# A two-helix minibinder against a Pseudomonas DUF3077 protein

The starting design is a 64-residue minibinder that lays two helices along a mostly helical surface of its target, a DUF3077 domain-containing protein from Pseudomonas.

Target sequence: MTTAPCFLDLLIRVDQDFPSEFAPGAHLTDEQTQQLERISNAAAQSVTTLTSGIAAVGEMLAWIGDKEEISGDALVSLGWLLNHLGETTCRLHDEARHAEYKLKTLPRSAPQNTTSPVRGAEVSQ

Starting design: MSKSEKKEKFKEAIEALIDVDKASTNFFKVILSPDSSSDELDDAQSAMNAAESDFKEAYAEFKQ

Modelled complex:
Amino acid sequence: MTTAPCFLDLLIRVDQDFPSEFAPGAHLTDEQTQQLERISNAAAQSVTTLTSGIAAVGEMLAWIGDKEEISGDALVSLGWLLNHLGETTCRLHDEARHAEYKLKTLPRSAPQNTTSPVRGAEVSQ
Amino acid sequence: MSKSEKKEKFKEAIEALIDVDKASTNFFKVILSPDSSSDELDDAQSAMNAAESDFKEAYAEFKQ
Repeated sequence: MTTAPCFLDLLIRVDQDFPSEFAPGAHLTDEQTQQLERISNAAAQSVTTLTSGIAAVGEMLAWIGDKEEISGDALVSLGWLLNHLGETTCRLHDEARHAEYKLKTLPRSAPQNTTSPVRGAEVSQ
Repeated sequence: MSKSEKKEKFKEAIEALIDVDKASTNFFKVILSPDSSSDELDDAQSAMNAAESDFKEAYAEFKQ
């Protein structure tokens, strides 16, 4: 029996939970900005640590070397762990990248709509 | 050392890595919760850092 981490608890969907950087008039509130910064930072930390874990599992498997000391069931479980870590790492990397892009691209206040093409934001303030 | 000790350290390192994954998952739950306090965020960050440190130690013990 494999033990799968509770992967569904990672419900980060930056694309769905935050304004589209392509929507006219879109901007970030202070709360949204803070959340994106927290998501980006936490995702980068997790990617670094989980990637180190993947490498460590590989090195530990090379050290063991003798399949008779590790059961087939344990090997299947490790396979699922590596699969989960890889998928989680990939998802977190994508979410961090998208969070950073929104932080770089979206203004903190609603820009005034301008004619296309835009040479600069038209501001009512 | 012995094969039995090496296998035990292997299991401990794997368990510590699973704990890192759980701590990371919990950290994101706290970040995304609308009611999280600064203390809850700090606690979740500390737990993530502690799990990472524990994994590094377990892995080092496995290696020798």

Binder helix 1 runs from the target's W63 and M60, past G53 and S46, to Q35, and helix 2 returns alongside it. All structures and binding effects here are computed predictions, not measurements. Each candidate makes replacements in the parent sequence, meaning the best binder so far.

## The face of helix 1 and its neighbors

Problem. Binder F10 rests on target M60, I64 and L78, while binder D21 hydrogen-bonds to target H84. Determine whether F10K/D21M retains, exceeds or falls short of the parent's predicted binding.

Solution. It falls far short, and no reliable pose emerges. Putting a charge in a hydrophobic patch and removing a hydrogen bond could each be costly.

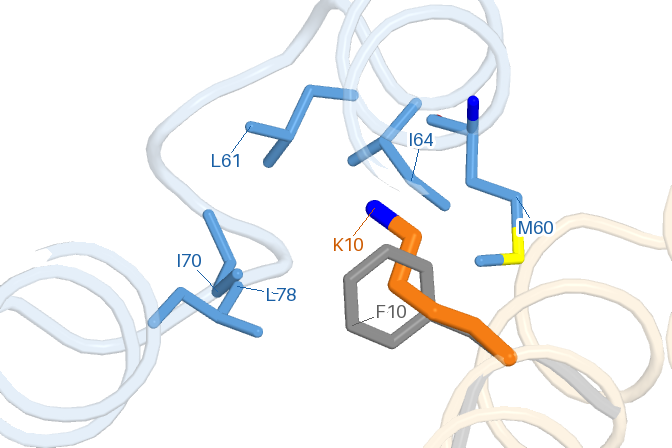
F10K overlaid on the parent's pose near target M60, I64 and L78, with the old side chain gray, the new one orange and target residues blue. The close-ups each come from a single predicted structure, whose polar contacts are dashed; some don't hold up in repeat predictions, and the text doesn't count them.

Problem. Binder V20 lies against target T49, and binder T25 grazes target D9. What does V20R/T25V do to affinity?

Solution. It sharply lowers predicted affinity, leaving the binder's placement uncertain. A long, charged arginine may not fit the valine's space, though its effect is not isolated.

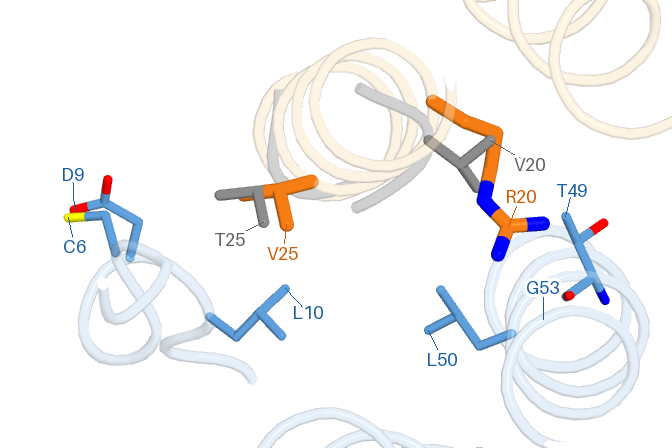
V20R and T25V overlaid on the parent's pose near target D9, L10, T49 and L50.

Problem. Binder K3 has no steady partner, and binder A13 touches target M60. Is K3E/A13Y an improvement or a regression in binding?

Solution. A large predicted regression, with no dependable pose. Alanine lets helices approach closely, so tyrosine may wedge them apart. The charge reversal could also contribute.

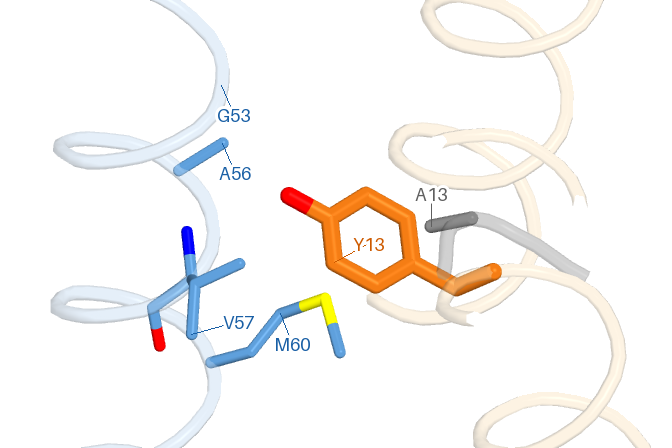
A13Y beside target G53, A56, V57 and M60.

Problem. Binder A13 meets target M60, and binder E52 hydrogen-bonds to target T49. Does A13W/E52A leave the target bound more firmly?

Solution. No, far less firmly in the prediction, and the pose is unresolved. Crowding at binder position 13 is again plausible, now alongside the removal of a hydrogen-bonding side chain.

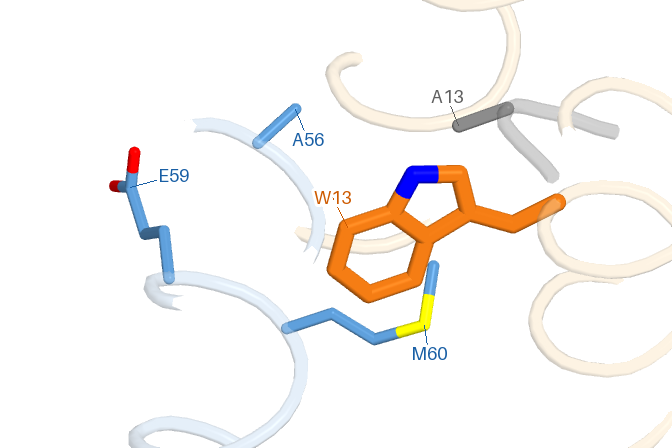
A13W beside target A56, E59 and M60.

## Aromatic positions on both helices

Problem. Binder F55 covers target G53 and A56, and binder F62 covers target M60 and W63. Determine whether F55W/F62D retains, exceeds or falls short of the parent's binding.

Solution. It roughly retains predicted binding, and the parent stays. Binder W55 lies on target T49 and G53, while the aspartate finds no lasting contact. The larger ring may compensate, or binder F62 may be dispensable.

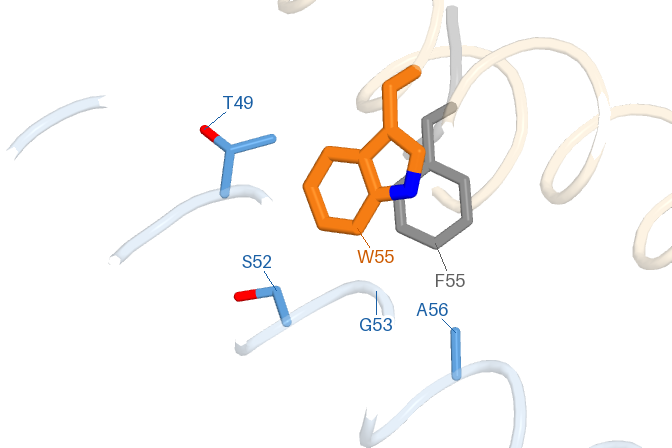
F55W beside target T49, S52, G53 and A56.

Problem. Binder F28 sits among target L10, I12, A42, A43 and L92, while binder K63 brushes target E59. What does F28N/K63Y do to affinity?

Solution. It greatly raises predicted affinity, and this candidate becomes the parent sequence. Binder N28 hydrogen-bonds to target S46, and binder Y63 lies across target E59 and M60. Helix 1 gains contacts with target V57, E68 and L81, although target T49 loses its contact with binder V20 and its hydrogen bond to binder E52. A smaller, polar residue may let helix 1 settle better while tyrosine extends the packing, but neither replacement is tested alone.

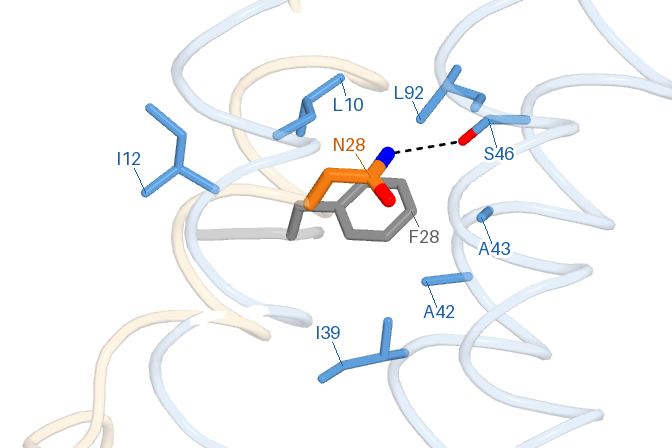
F28N among target L10, I12, A42, A43, S46 and L92.

## Around target I39 and T49

Problem. Binder N28 bonds to target S46, binder L32 touches target L10 and I39, and binder E52 rests on target T49. Is N28D/L32I/E52K an improvement or a regression?

Solution. A large regression in computed binding, without a trustworthy pose. Aspartate lacks asparagine's hydrogen-bond donor and brings charge into fairly nonpolar surroundings, which is one possible cause among the three replacements.

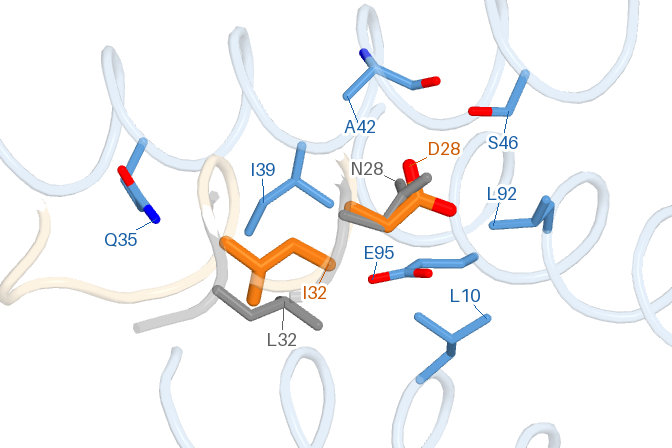
N28D and L32I overlaid on the parent's pose near target L10, I39, S46 and L92.

Problem. Binder I14 touches target L78, binder M48 spans target Q45, S46 and T49, and binder E52 also meets that threonine. Does I14A/M48L/E52K hold the target more firmly?

Solution. No, it is predicted to hold far less firmly. The alanine only skims target L81 and the leucine only skims target Q45, while the lysine still reaches target T49. The shorter side chains probably leave gaps, and the charge reversal may add to the cost.

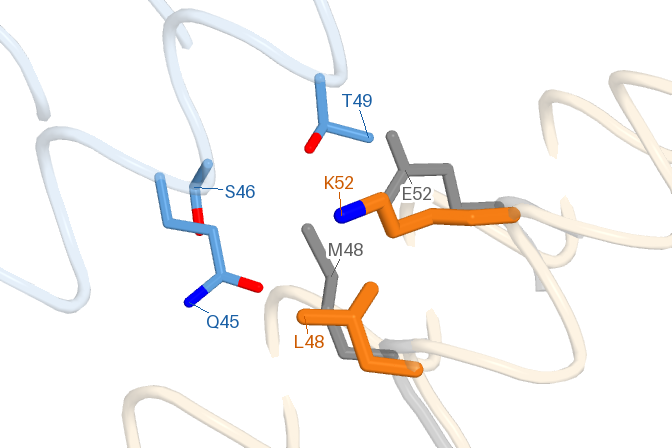
M48L and E52K beside target Q45, S46 and T49.

Problem. Binder I31 nestles against target R38, I39 and A42, with a backbone hydrogen bond to target Q35. Binder Y59 covers target A56 and M60 and bonds to target E59. Determine whether I31L/Y59L retains, exceeds or falls short of the parent's binding.

Solution. Predicted binding falls far short, with no settled placement. Leucine cannot supply tyrosine's ring or hydroxyl, and its branching may also fit binder position 31 poorly.

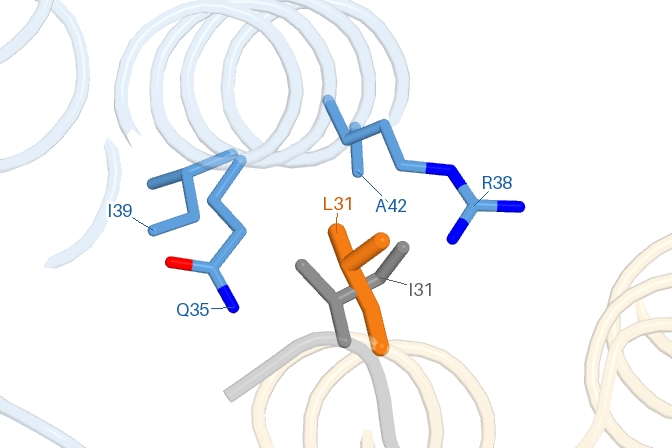
I31L beside target Q35, R38, I39 and A42.

## The hydrophobic center and its flanks

Problem. Binder L17 sits against target G53, L81 and L85, and binder E52 against target T49. What does L17E/E52L do to affinity?

Solution. It lowers modeled affinity steeply, and no convincing complex forms. Burying a carboxylate among leucines is the likeliest penalty, though the second replacement may share the blame.

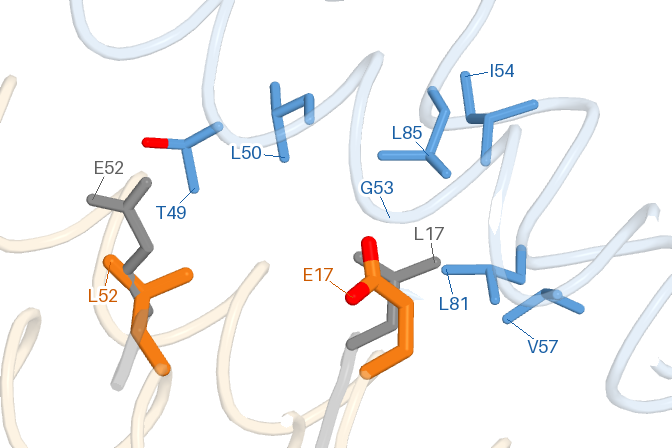
L17E and E52L near target T49, G53, L81 and L85.

Problem. Binder L17 contacts target G53, L81 and L85, and binder F27 leans on target A42. Is L17F/F27P an improvement or a regression?

Solution. A regression in predicted binding. Binder F17 keeps the leucine's partners and adds target L50, I54 and V57, but the proline hardly reaches target A42. Binder F10 also loses target V57 and L78. Proline may distort helix 1, or the larger ring may displace neighboring packing.

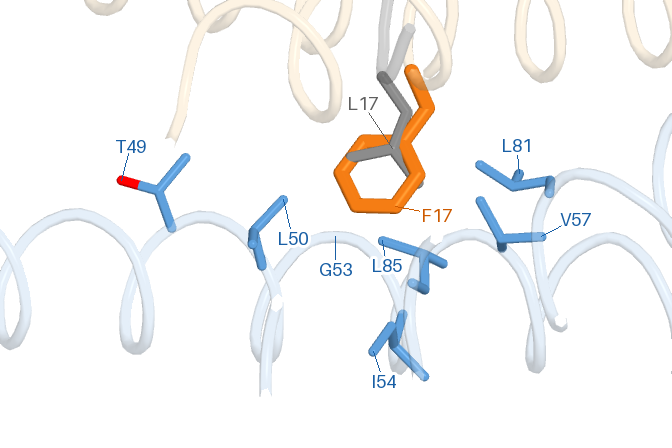
L17F among target L50, G53, I54, V57, L81 and L85.

Problem. Binder L17 occupies that same pocket, binder S24 hydrogen-bonds to target S46, and binder Y63 covers target E59 and M60. Does L17I/S24G/Y63L leave the target bound more firmly?

Solution. No, much less firmly by prediction, and the contacts cannot be assigned. Glycine removes a hydroxyl and tends to loosen helices, which could compound the changes in shape at the other two sites.

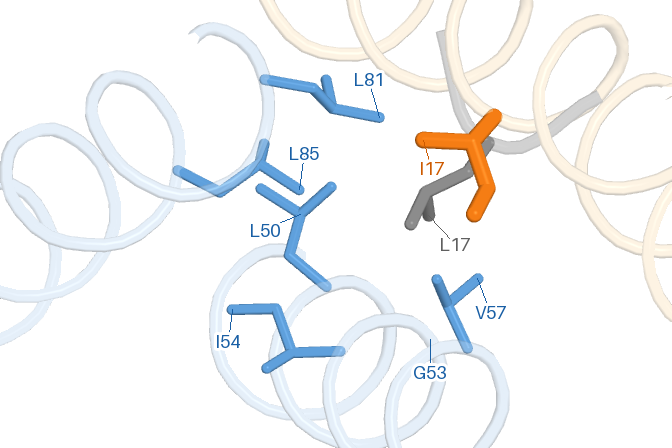
L17I overlaid on the parent's pose near target G53, L81 and L85.

Problem. Binder L32 touches target L10 and I39, while binder Y59 engages target A56, E59 and M60. Determine whether L32D/Y59P retains, exceeds or falls short of the parent's binding.

Solution. It is expected to fall far short, and its pose is unreliable. Proline probably disrupts helix 2 as well as removing the ring, while aspartate puts charge beside hydrophobic residues.

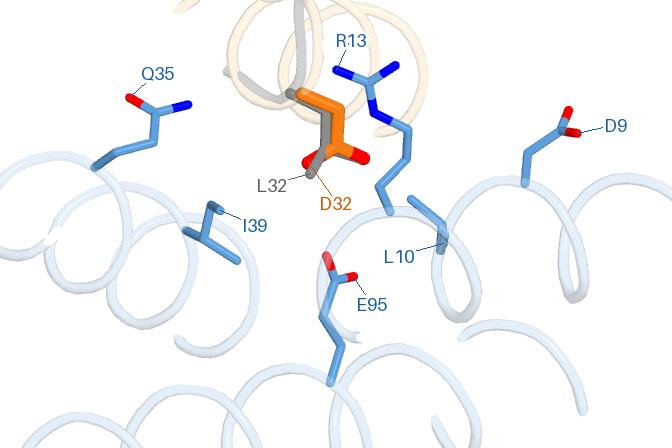
L32D overlaid on the parent's pose near target L10, R13, Q35 and I39.

Problem. Binder A13 contacts target M60, and binder E52 contacts target T49. What does A13L/E52L do to affinity?

Solution. Predicted affinity drops greatly, with no clear docking arrangement. Tyrosine, tryptophan and leucine at binder position 13 all accompany large losses, suggesting a tight space. So does every replacement of binder E52, however, so the cause remains ambiguous.

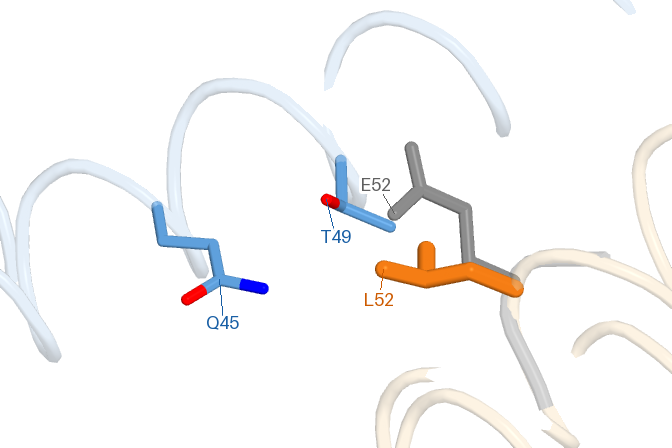
E52L overlaid on the parent's pose near target Q45 and T49.

## Near the turn between the helices

Problem. Binder F27 rests on target A42, and binder S38 has no consistent partner. Is F27W/S38D an improvement or a regression?

Solution. A predicted improvement, and both replacements enter the parent sequence. Binder W27 reaches target Q45 as well as A42, and binder D38 forms a salt bridge with target R38. Binder E52 gains hydrogen bonds to target Q45 and T49. The broader ring and the complementary charge may both help.

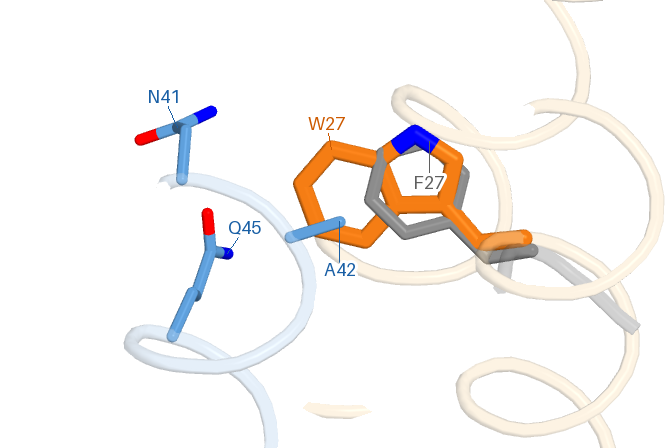
F27W beside target N41, A42 and Q45.

Problem. Binder K7 bonds to the backbone of target E69. Binder I31 contacts target Q35, R38 and I39, and binder L32 contacts target L10, R13 and I39. Does K7L/I31V/L32A hold the target more firmly?

Solution. Yes, more firmly in the prediction, making this the new parent. Binder L7 only grazes target I64 and E69. Binder V31 keeps the isoleucine's partners and adds target A42, and binder A32 makes a backbone hydrogen bond with target Q35. Binder N28 now touches target A42 and bonds to the backbone of target A43, suggesting that smaller side chains let this end sit closer.

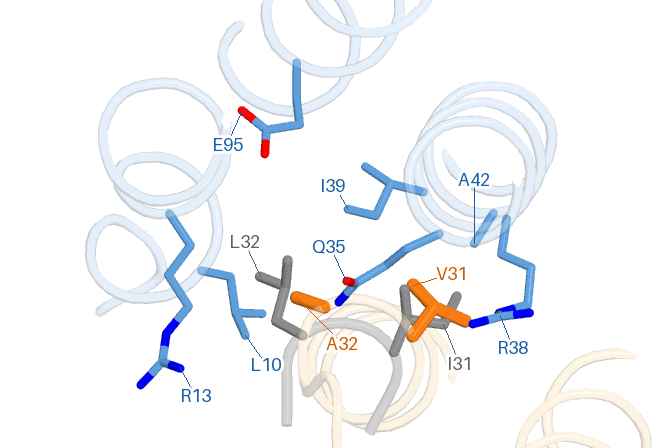
I31V and L32A near target Q35, R38, I39 and A42.

## The edges of the interface

Problem. Binder K3 touches target E68, binder D21 bonds to target H84 and touches target L85, and binder F62 covers target M60, W63 and I64. Determine whether K3Y/D21Q/F62L retains, exceeds or falls short of the parent's binding.

Solution. Computed binding falls far short. Binder Y3 meets target W63 and E68, binder Q21 bonds to target T88 instead of H84, and binder L62 keeps only target M60. Since an earlier candidate tolerates F62D, the lost aspartate–histidine pairing is a reasonable suspect, though it is not isolated.

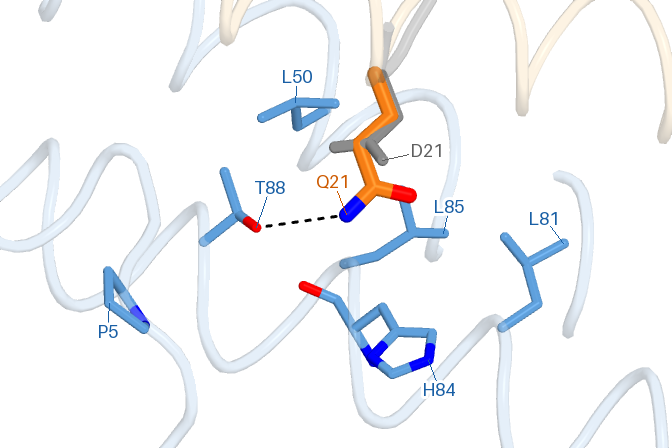
D21Q beside target H84, L85 and T88.

Problem. Binder M48 lies on target S46 and T49, while binder Y63 bonds to target E59 and covers target M60. What does M48F/Y63K do to affinity?

Solution. Nothing meaningful: predicted affinity holds steady, and the parent stays. Binder F48 adds target Q45 to the methionine's contacts, and binder K63 rests on target W63. Both positions may be tolerant, or their effects may cancel.

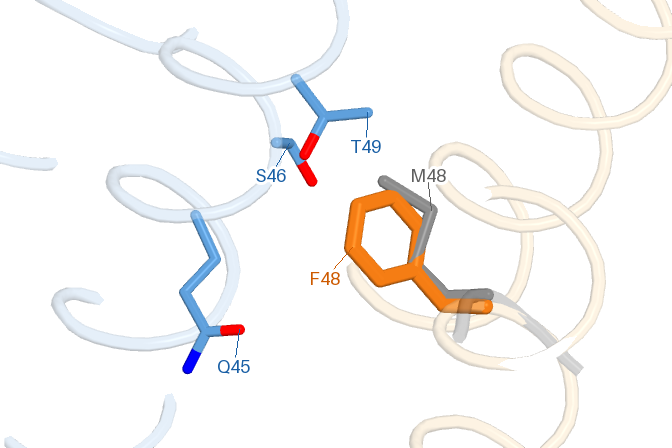
M48F beside target Q45, S46 and T49.

## The whole interface

The best design carries K7L/F27W/F28N/I31V/L32A/S38D/K63Y and is predicted to bind far better than the start.

Final design: MSKSEKLEKFKEAIEALIDVDKASTNWNKVVASPDSSDDELDDAQSAMNAAESDFKEAYAEFYQ

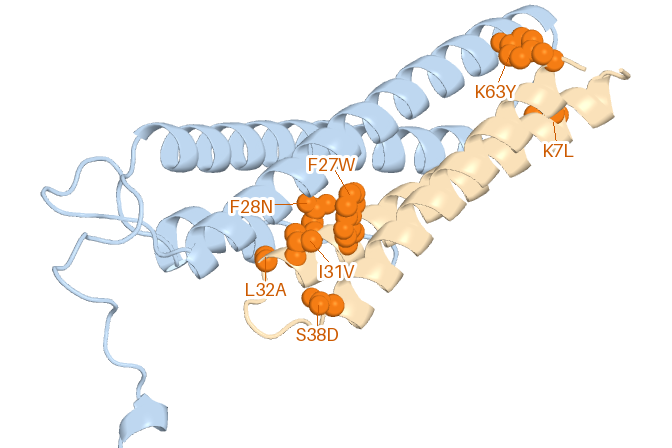
The final complex, with the target pale blue, the binder pale orange and side chains that differ from the start as orange spheres.

Because the replacements come in groups, preferences at single positions are inferences. The predictions favor a hydrophobic stripe of binder F10, I14 and L17 against target V57, M60, L78 and L85, with a small alanine at binder position 13. On helix 2, aromatic residues at 55 and 59 cover the target around G53, A56 and M60, and position 48 accepts methionine or phenylalanine.

They also favor matched polar groups: binder D21 with target H84, binder S24 and N28 with target S46, binder E52 with target T49, and binder Y59 with target E59. Near the binder's turn, the preferred combination is a broad ring at 27, a neutral amide at 28, compact residues at 31 and 32, and possibly an acid at 38.

The changes to avoid in the binder, according to these predictions, are charge at 10, 17 or 20, bulk at 13, proline or glycine within the contacting helices, and the loss of D21, E52 or Y59.